The target is a ribosome-associated protein from Desulfovibrionales: MTEFMHGAGEDLRPSKSQRKRDMLALQELGRRLLELSPERIARMDLPDDLAEAVAFYHTLKDKEARRRQVQFIGVVMRGLDPEPIRQALDALDQIRFQHTDDFHQLEEWRDALVAGDQAALEEVTRRFDLDARQVERMAARAAAERAAGKPSREGRALFRLLRQALEKEKGGA

The starting design is an 82-residue minibinder: MKELIEKLKKAVKDYIEKGDESAGKAFEEAIEESAKYPKYGWLIAIFAEVILEAHNLGASPEEFRKLEELLEKLEEYIEEKS

A model of the two together, with the target as the first chain:
């Protein structure tokens, strides 16, 4: 697909608003790039203009100066082809998002099981082919810990069991 | 440069198939080795850093398969530009 989709029409050229959005997207891409591993990015063999901008970023201590330098890195990236970088960072963000959602789901299952929720028990044991008696015993011990004000050993063990089951389903499926 | 991308793809594939936890070391080595390639090494380093971070986050084999596909696209991109 050609990047030039222009023809005769009112939205075939970038508007001033679209040019501003494109610039803001490049600035955000620069920020995302620096978040990977600032020391490792600084040691890569970056194109000269980008290497200078990243090196200067790492000499700055002031937060506002750093913010402006991130914006400048975005401008430098406009002179490069940012699409491969964007695709790499988008893939990472999807992974980060998925693992955040997984932890939230695992916490909800663990808490429901500890509370004696039979629907949750049926759901996780059926989905992950787990021994319902084992899960019930773990949940009961976790509930006893909570009632006694003890450390959550059994609750963490239950969480780990569910996490391992979910990971196996995703890797094995 | 193809050798480096293939080494990275092999490390990803070995992790998917064998669960070889030493794959993290291979990802780090790819980042360091990328400096040998002046034109596109930095892109390879970025992709390797993404893969290393995904490994540290506990990404699943299925997520790593998507990263492997992305490496193939990077290889194609570099071939078209060379």
């Amino acid at each position: 697909m050609t990047e030039f989709m222009h023809g005769a029409g009112e939205d075939l050229r970038p508007s001033k608003s679209q040019r501003k959005r494109d610039m803001l997207a490049l600035q955000e891409l620069g920020r995302r790039l620096l978040e990977l591993s600032p020391e490792r990015i600084a040691r890569m063999d970056l194109p000269d203009d980008l290497a200078e901008a990243v090196a200067f970023y790492h000499t700055l201590k002031d937060k506002e100066a750093r913010r402006r330098q991130v914006q400048f890195i975005g401008v430098v990236m406009r002179g490069l082809d940012p699409e491969p970088i964007r695709q790499a960072l988008d893939a990472l963000d999807q992974i980060r998002f998925q693992h955040t959602d997984d932890f939230h789901q695992l916490e909800e299952w663990r808490d429901a099981l500890v509370a004696g929720d039979q629907a949750a028990l049926e759901e996780v044991t059926r989905r992950f082919d787990l021994d319902a008696r084992q899960v019930e015993r773990m949940a009961a011990r976790a509930a006893a810990e909570r009632a006694a004000g003890k450390p959550s050993r059994e609750g963490r063990a239950l969480f780990r069991l569910l996490r391992q089951a979910l990971e196996k389903e995703k890797g094995g499926a | 440069m193809k050798e480096l991308i293939e080494k990275l793809k092999k490390a990803v594939k070995d992790y998917i198939e064998k669960g070889d936890e030493s794959a993290g070391k291979a990802f780090e080595e790819a980042i360091e080795e990328s400096a040998k390639y002046p034109k596109y090494g930095w892109l390879i380093a970025i992709f390797a850093e993404v893969i290393l971070e995904a490994h540290n986050l506990g990404a699943s084999p299925e997520e790593f398969r998507k990263l492997e596909e992305l490496l193939e696209k990077l290889e194609e991109y570099i071939e078209e530009k060379s």

The site is mostly helical, and the binder covers it mainly with helices 3 and 4. Target residues Met44, Leu46, Pro47, Pro84, Ile85, Ala88, Leu92 and Ile95 offer a nonpolar surface, while Arg40, Asp81, Arg96 and His99 offer charges and hydrogen bonds. Every structure and outcome here is computed, and none comes from an experiment. The starting design serves as the current lead until another improves on it.

## Design 1: positions 49 and 57

Checked in silico, p.Glu49Ser with p.Leu57Gln looks like a downgrade. Binder Glu49, on helix 3, forms a salt bridge with target Arg40 and rests against Leu36 and Ser37, whereas the short, neutral serine only grazes Leu36. Binder Gln57 still meets target Arg96, so the lost bridge is the likelier cause.

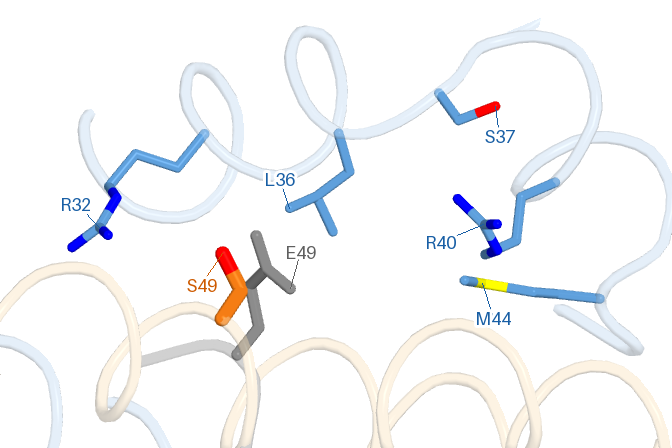
The p.Glu49Ser swap near target Leu36, Ser37 and Arg40, with the old side chain gray, the new one orange and target residues blue. Here and below, any dashes link polar atoms that lie close in one sampled model; a bond that most other predictions lack is treated as absent in the text.

## Design 2: positions 42 and 63

Introducing p.Trp42Arg and p.Glu63Ala is predicted to lower binding sharply, leaving no reliable placement on the target. In the current lead, Trp42 on helix 3 covers target Leu46, Pro47, Leu80 and Ile85, while Glu63 on helix 4 hydrogen-bonds to target His99. A charge facing that nonpolar patch is probably costly, though the swaps are not separated.

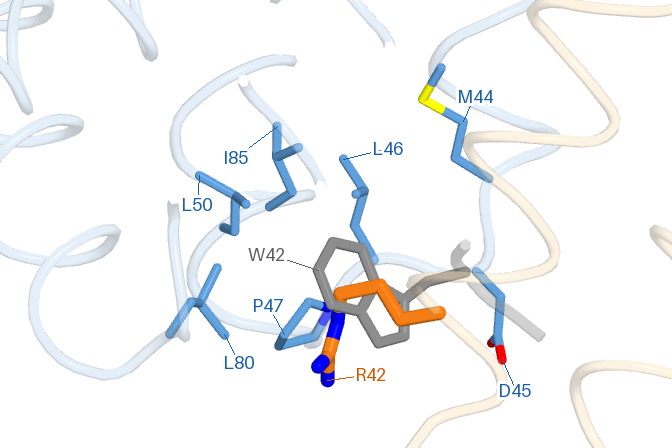
The p.Trp42Arg swap beside target Leu46, Pro47, Leu80 and Ile85.

## Design 3: position 50

The swap p.Val50Ala renders the modelled binder less potent at binding the target. Val50, on binder helix 3, touches target Ala88 and Leu92, and alanine reaches only Leu92. The missing methyl groups seem to loosen the packing, despite a new contact between binder Leu57 and target Phe103.

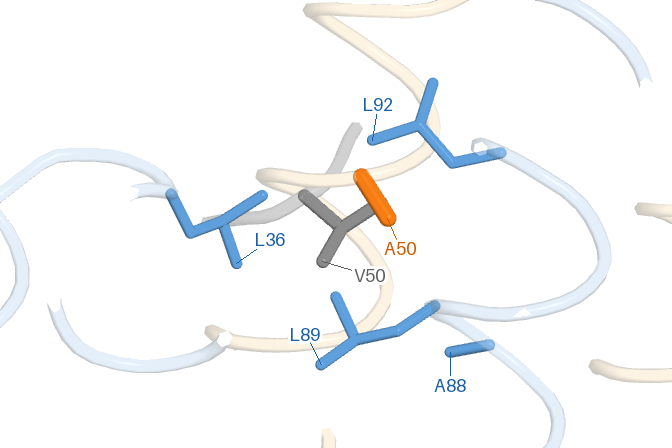
The p.Val50Ala swap facing target Ala88 and Leu92.

## Design 4: positions 53 and 67

On this prediction, p.Glu53Arg with p.Leu67Glu would make binding weaker. Reversing the charge at binder position 53 removes a salt bridge to target Arg96, and the arginine lies against target Ile95 instead. Binder position 67 gives up its own nonpolar contact with Ile95. The binder shifts, gaining contacts with target Arg153 and Arg156 but losing some with Met44, Leu46 and Pro47. Either swap could be responsible.

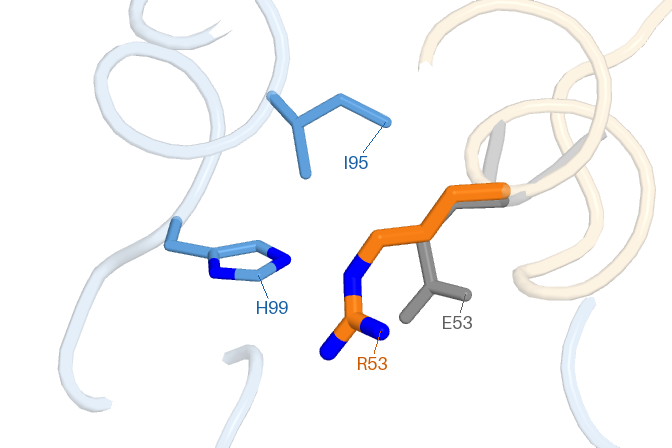
The p.Glu53Arg swap near target Ile95 and His99, with the old binder overlaid on the new pose.

## Design 5: position 58

Checked in silico, p.Gly58Glu looks like an upgrade. Gly58 sits in a binder loop and only brushes target His99. Glutamate reaches target Arg163 and forms a salt bridge, which plausibly explains the gain, since glycine has no side chain to offer. This design becomes the current lead.

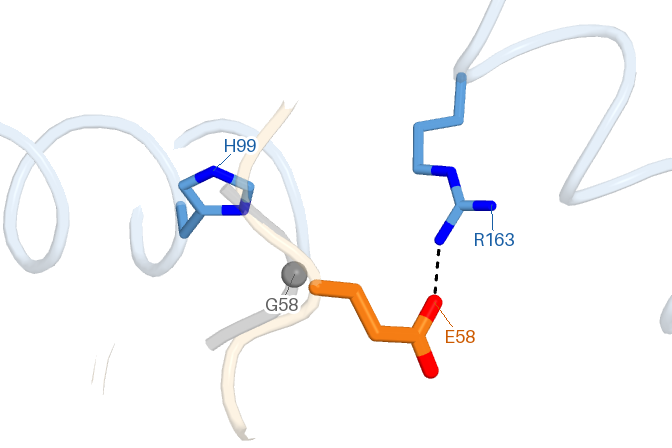
The p.Gly58Glu swap with target His99 and Arg163.

## Design 6: positions 46 and 62

Introducing p.Ile46Arg and p.Glu62Asn is expected to lower binding greatly, and no trustworthy complex emerges. Binder Ile46, on helix 3, nestles against target Leu33 and Met44, while binder Glu62 has no lasting partner. Suspicion falls on the arginine, because burying a charge means stripping away the water that stabilizes it.

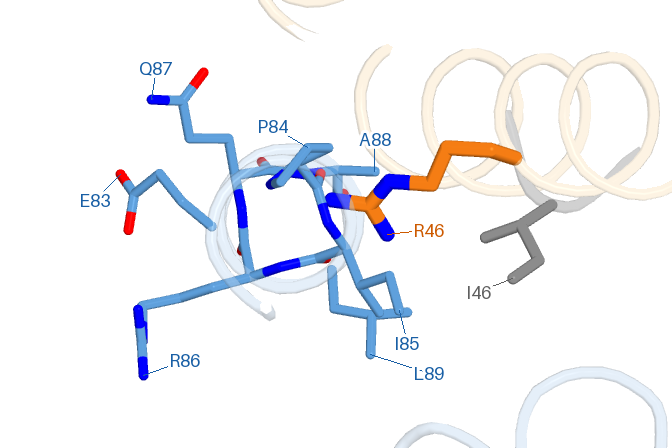
The p.Ile46Arg swap overlaid on the earlier pose, near target Pro84, Ile85 and Ala88.

## Design 7: position 61

The swap p.Pro61Lys leaves predicted binding potency about the same. Neither proline nor lysine at this helix 4 position keeps in touch with the target, so the added charge apparently has nothing to act on. The current lead keeps its proline.

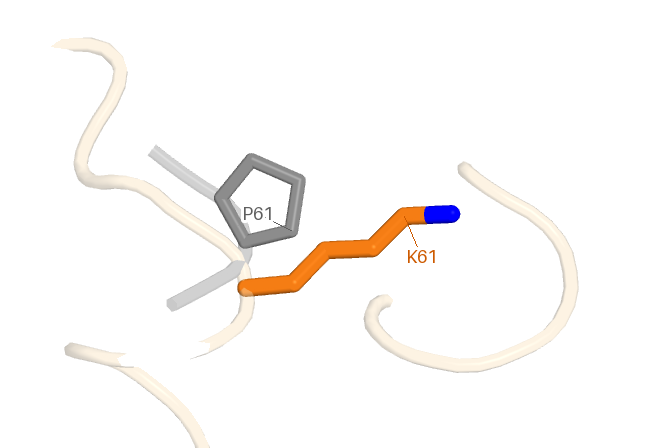
The p.Pro61Lys swap, with no target residue close enough to draw.

## Design 8: positions 19 and 25

On this prediction, p.Gly19Asp with p.Lys25Glu would make binding little different. These binder positions, in a loop and on helix 2, make no sustained target contact before or after. Binder Ile46 picks up target Ile85 without evident benefit, and neither swap is kept.

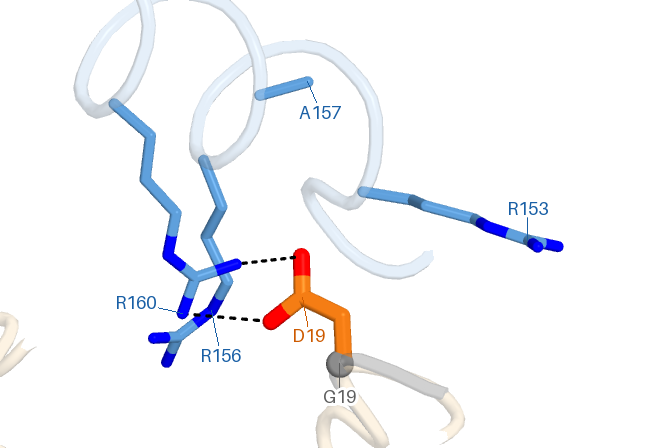
The p.Gly19Asp swap with target Arg153, Arg156 and Arg160, the old binder overlaid on the new pose.

## Design 9: positions 38 and 63

Checked in silico, p.Pro38Ala with p.Glu63Arg looks like a severe downgrade, with no dependable bound arrangement. Binder Pro38 only skims target Asp45, but it may stiffen the loop before helix 3. Binder Glu63 contacts target Ile95 and His99, and an arginine there might be repelled by target Arg96. Both explanations are tentative.

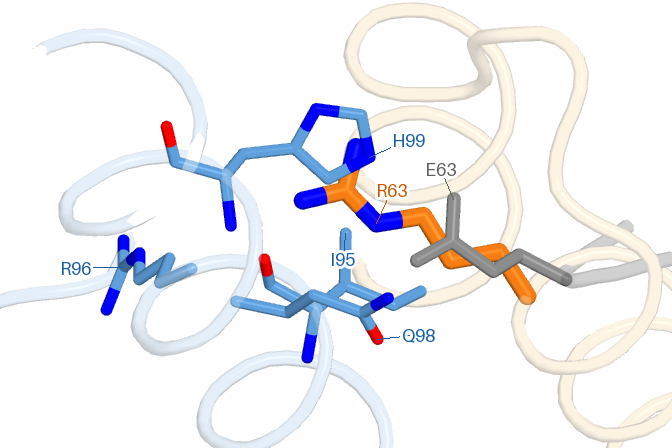
The p.Glu63Arg swap overlaid on the earlier pose, near target Ile95, Arg96 and His99.

## Design 10: positions 46, 62 and 77

Introducing p.Ile46Asp, p.Glu62Gln and p.Tyr77Met is predicted to lower binding steeply, and the binder cannot be placed with confidence. Aspartate puts a charge where isoleucine meets target Leu33 and Met44, echoing design 6 with the opposite sign. Methionine on helix 4 also lacks the hydroxyl that tyrosine can offer target Asp81, so the damage may have several sources.

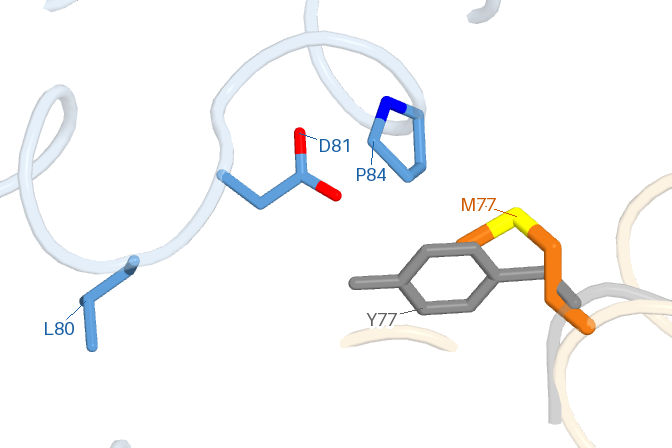
The p.Tyr77Met swap overlaid on the earlier pose, beside target Leu80, Asp81 and Pro84.

## Design 11: positions 49 and 77

Together, p.Glu49Tyr and p.Tyr77Ile render the modelled binder far less potent. Binder Tyr49 lies against target Leu36, Arg40 and Met44, but forfeits the salt bridge to Arg40 and a hydrogen bond to Ser37. Binder Ile77 keeps target Pro84 but loses the hydrogen bond to Asp81. The bridge from binder Glu53 to target Arg96 also goes. New bridges to target Arg43 and Asp81 apparently cannot compensate.

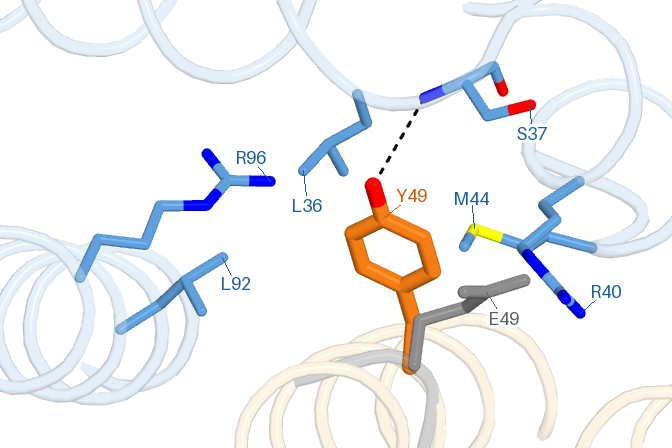
The p.Glu49Tyr swap among target Leu36, Ser37, Arg40 and Met44.

## Design 12: positions 45 and 70

On this prediction, p.Ala45Arg with p.Leu70Met would make binding much weaker. Binder Ala45 sits against target Met44, and arginine adds hydrogen bonds to the backbone of Met44 and Asp45. Binder position 70 moves from target Gln87 to Ala88. The whole binder shifts, and its Glu49 loses target Leu36 and Ser37. The arginine's bulk may disturb the fit more than its new bonds repay.

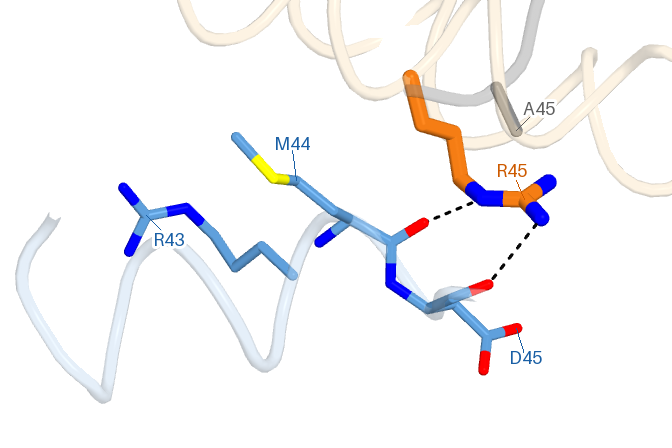
The p.Ala45Arg swap beside target Arg43, Met44 and Asp45.

## Design 13: positions 46, 49 and 59

Checked in silico, the trio of p.Ile46Leu, p.Glu49Asp and p.Ala59Ile looks like an upgrade. Binder Leu46 stays nonpolar, keeping target Met44 and exchanging Leu33 for Ile85 and Ala88. Binder Asp49 holds the salt bridge to target Arg40 on a shorter side chain. In the binder loop, Ile59 settles against target Ile95, which alanine hardly reaches.

The binder repositions, so that its Ile31 meets target Arg43, its Val50 adds target Ala91 and its Glu53 bridges to target Arg40. Meanwhile binder Leu57 leaves target Arg96, and binder Glu63 lets go of target Ile95 and His99. Keeping the chemistry while adjusting shape seems to improve the fit, though no single swap can claim the credit. All three pass into the current lead.

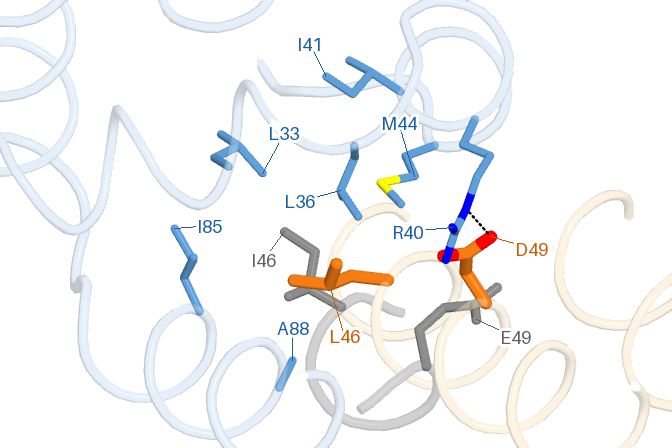
The p.Glu49Asp and p.Ile46Leu swaps with target Arg40, Met44, Ile85 and Ala88.

## Design 14: position 31

Introducing p.Ile31Gln is expected to lower binding. Ile31, on binder helix 2, leans on target Arg43, whereas glutamine makes only glancing contact. Arginine has a hydrocarbon stem beneath its charged tip, and a nonpolar neighbor probably suits that stem better.

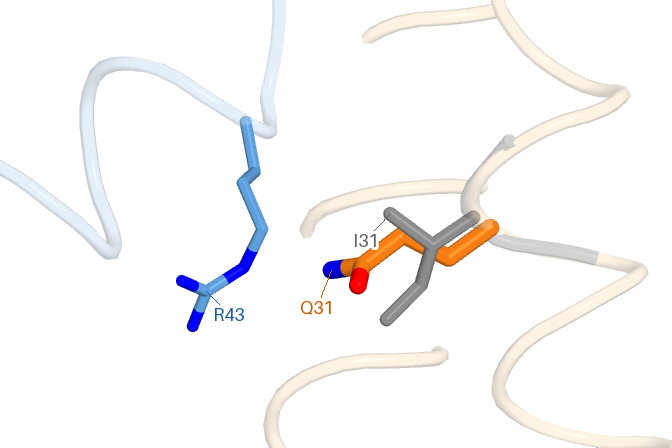
The p.Ile31Gln swap beside target Arg43, with the old binder overlaid on the new pose.

## Design 15: positions 43, 57 and 63

Combined, p.Leu43Phe, p.Leu57Met and p.Glu63Asn render the binder far less potent in the prediction, with its position on the target uncertain. In the current lead, Leu43 touches target Pro84, Leu57 touches target His99, and Glu63 only grazes target Gln98. The larger phenylalanine might crowd the interface, but the contacts do not settle the cause.

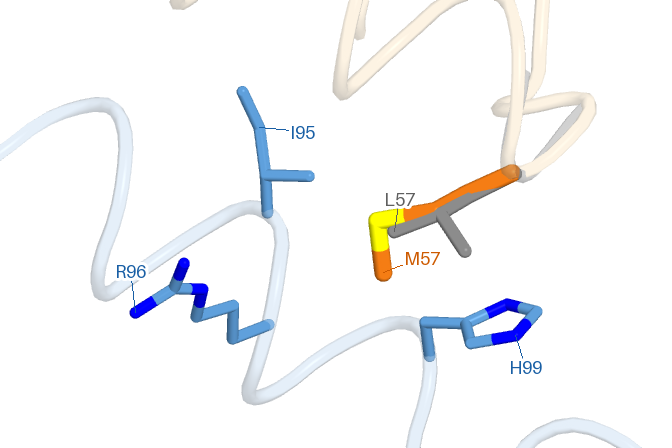
The p.Leu57Met swap overlaid on the earlier pose, near target Ile95, Arg96 and His99.

## Design 16: positions 47 and 63

On this prediction, p.Phe47Tyr with p.Glu63Ala would make binding stronger. Tyr47, on binder helix 3, preserves the ring's packing against target Pro84 and Ala88 and adds a hydrogen bond to the Pro84 backbone. Binder position 63 scarcely reaches target Gln98 with either side chain. The new hydroxyl is thus the likelier contributor, although it is not tested alone. Both swaps join the current lead.

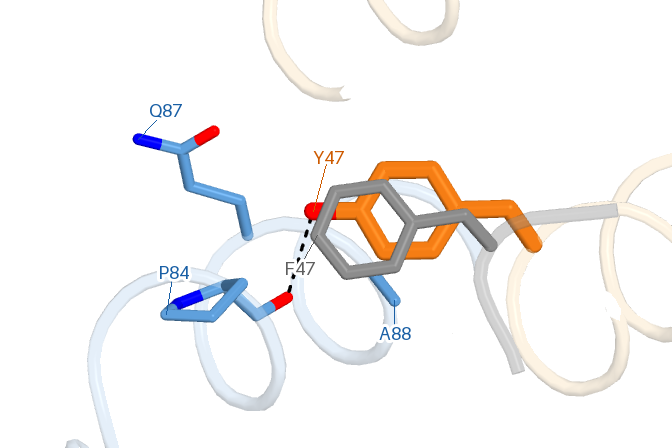
The p.Phe47Tyr swap against target Pro84, Gln87 and Ala88.

## Design 17: positions 49 and 81

Checked in silico, p.Asp49Glu with p.Lys81Arg looks like a downgrade. Binder Glu49 retains target Arg40 and Met44 and even adds a salt bridge to Arg43. On helix 4, however, binder Arg81 loses the bridge that lysine makes to target Asp81. That loss may dominate, or the longer acid may suit this pose less well despite its extra contacts.

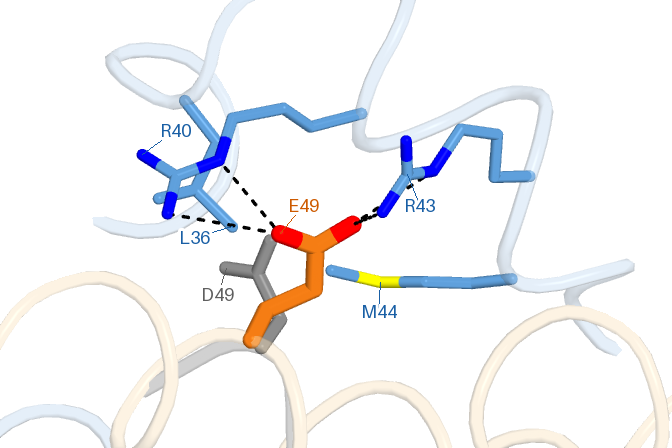
The p.Asp49Glu swap near target Arg40, Arg43 and Met44.

## Design 18: positions 47, 54 and 57

Introducing p.Tyr47Leu, p.Ala54Leu and p.Leu57Asn is predicted to lower binding drastically, with no credible docked structure. All three lie on binder helix 3. Leu47 lacks the ring and hydroxyl that engage target Pro84, Leu54 adds bulk where alanine already meets target Ile95, and Asn57 replaces a nonpolar contact with target His99. Any of these could contribute.

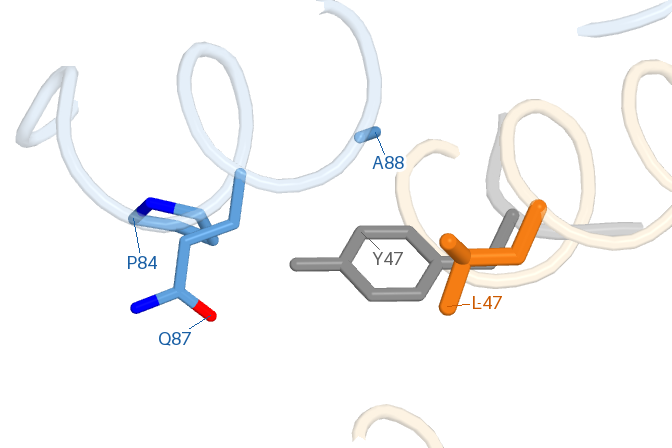
The p.Tyr47Leu swap overlaid on the earlier pose, beside target Pro84, Gln87 and Ala88.

## What the predictions favor

The best overall is design 16: MKELIEKLKKAVKDYIEKGDESAGKAFEEAIEESAKYPKYGWLIALYADVILEAHNLEISPEAFRKLEELLEKLEEYIEEKS

It carries p.Ile46Leu, p.Phe47Tyr, p.Glu49Asp, p.Gly58Glu, p.Ala59Ile and p.Glu63Ala. Its predicted binding is far better than the starting design's, and its interface is modelled with confidence.

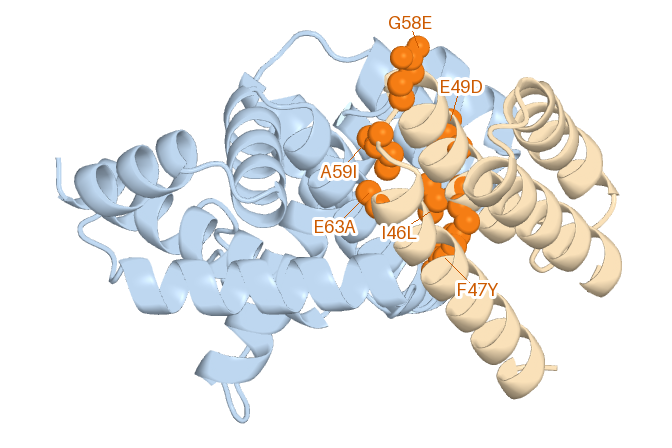
The final complex, with the target pale blue, the binder pale orange and side chains that differ from the start as orange spheres.

The predictions favor a closely fitted nonpolar face on binder helix 3. Trp42 covers target Leu46, Pro47 and Ile85, a small Ala45 and an aliphatic Leu46 meet target Met44, and Val50 spans target Ala88, Ala91 and Leu92. Binder Tyr47 combines ring packing with a hydrogen bond to the backbone of target Pro84. Around this core, binder Ile31 rests on target Arg43, and binder Ala54, Ile59 and Leu67 gather around target Ile95.

They also favor matched polar partners. Binder Asp49 and Glu53 between them pair with target Arg40 and Arg96, while binder Tyr77 and Lys81 hold target Asp81. Glutamate at binder position 58 helps as a lone swap, although its bridge to target Arg163 is not among the final contacts.

The changes to avoid, judged mostly from combined swaps, are charges at binder positions 42, 46 and 67, loss of the acids at 49 and 53, extra bulk at 43, 45 and 54, and removal of the tyrosines at 47 and 77. Lone swaps also argue against alanine at 50 and glutamine at 31. On this target, the predictions favor modest changes of shape that preserve the core's chemistry, along with added contacts at its edge.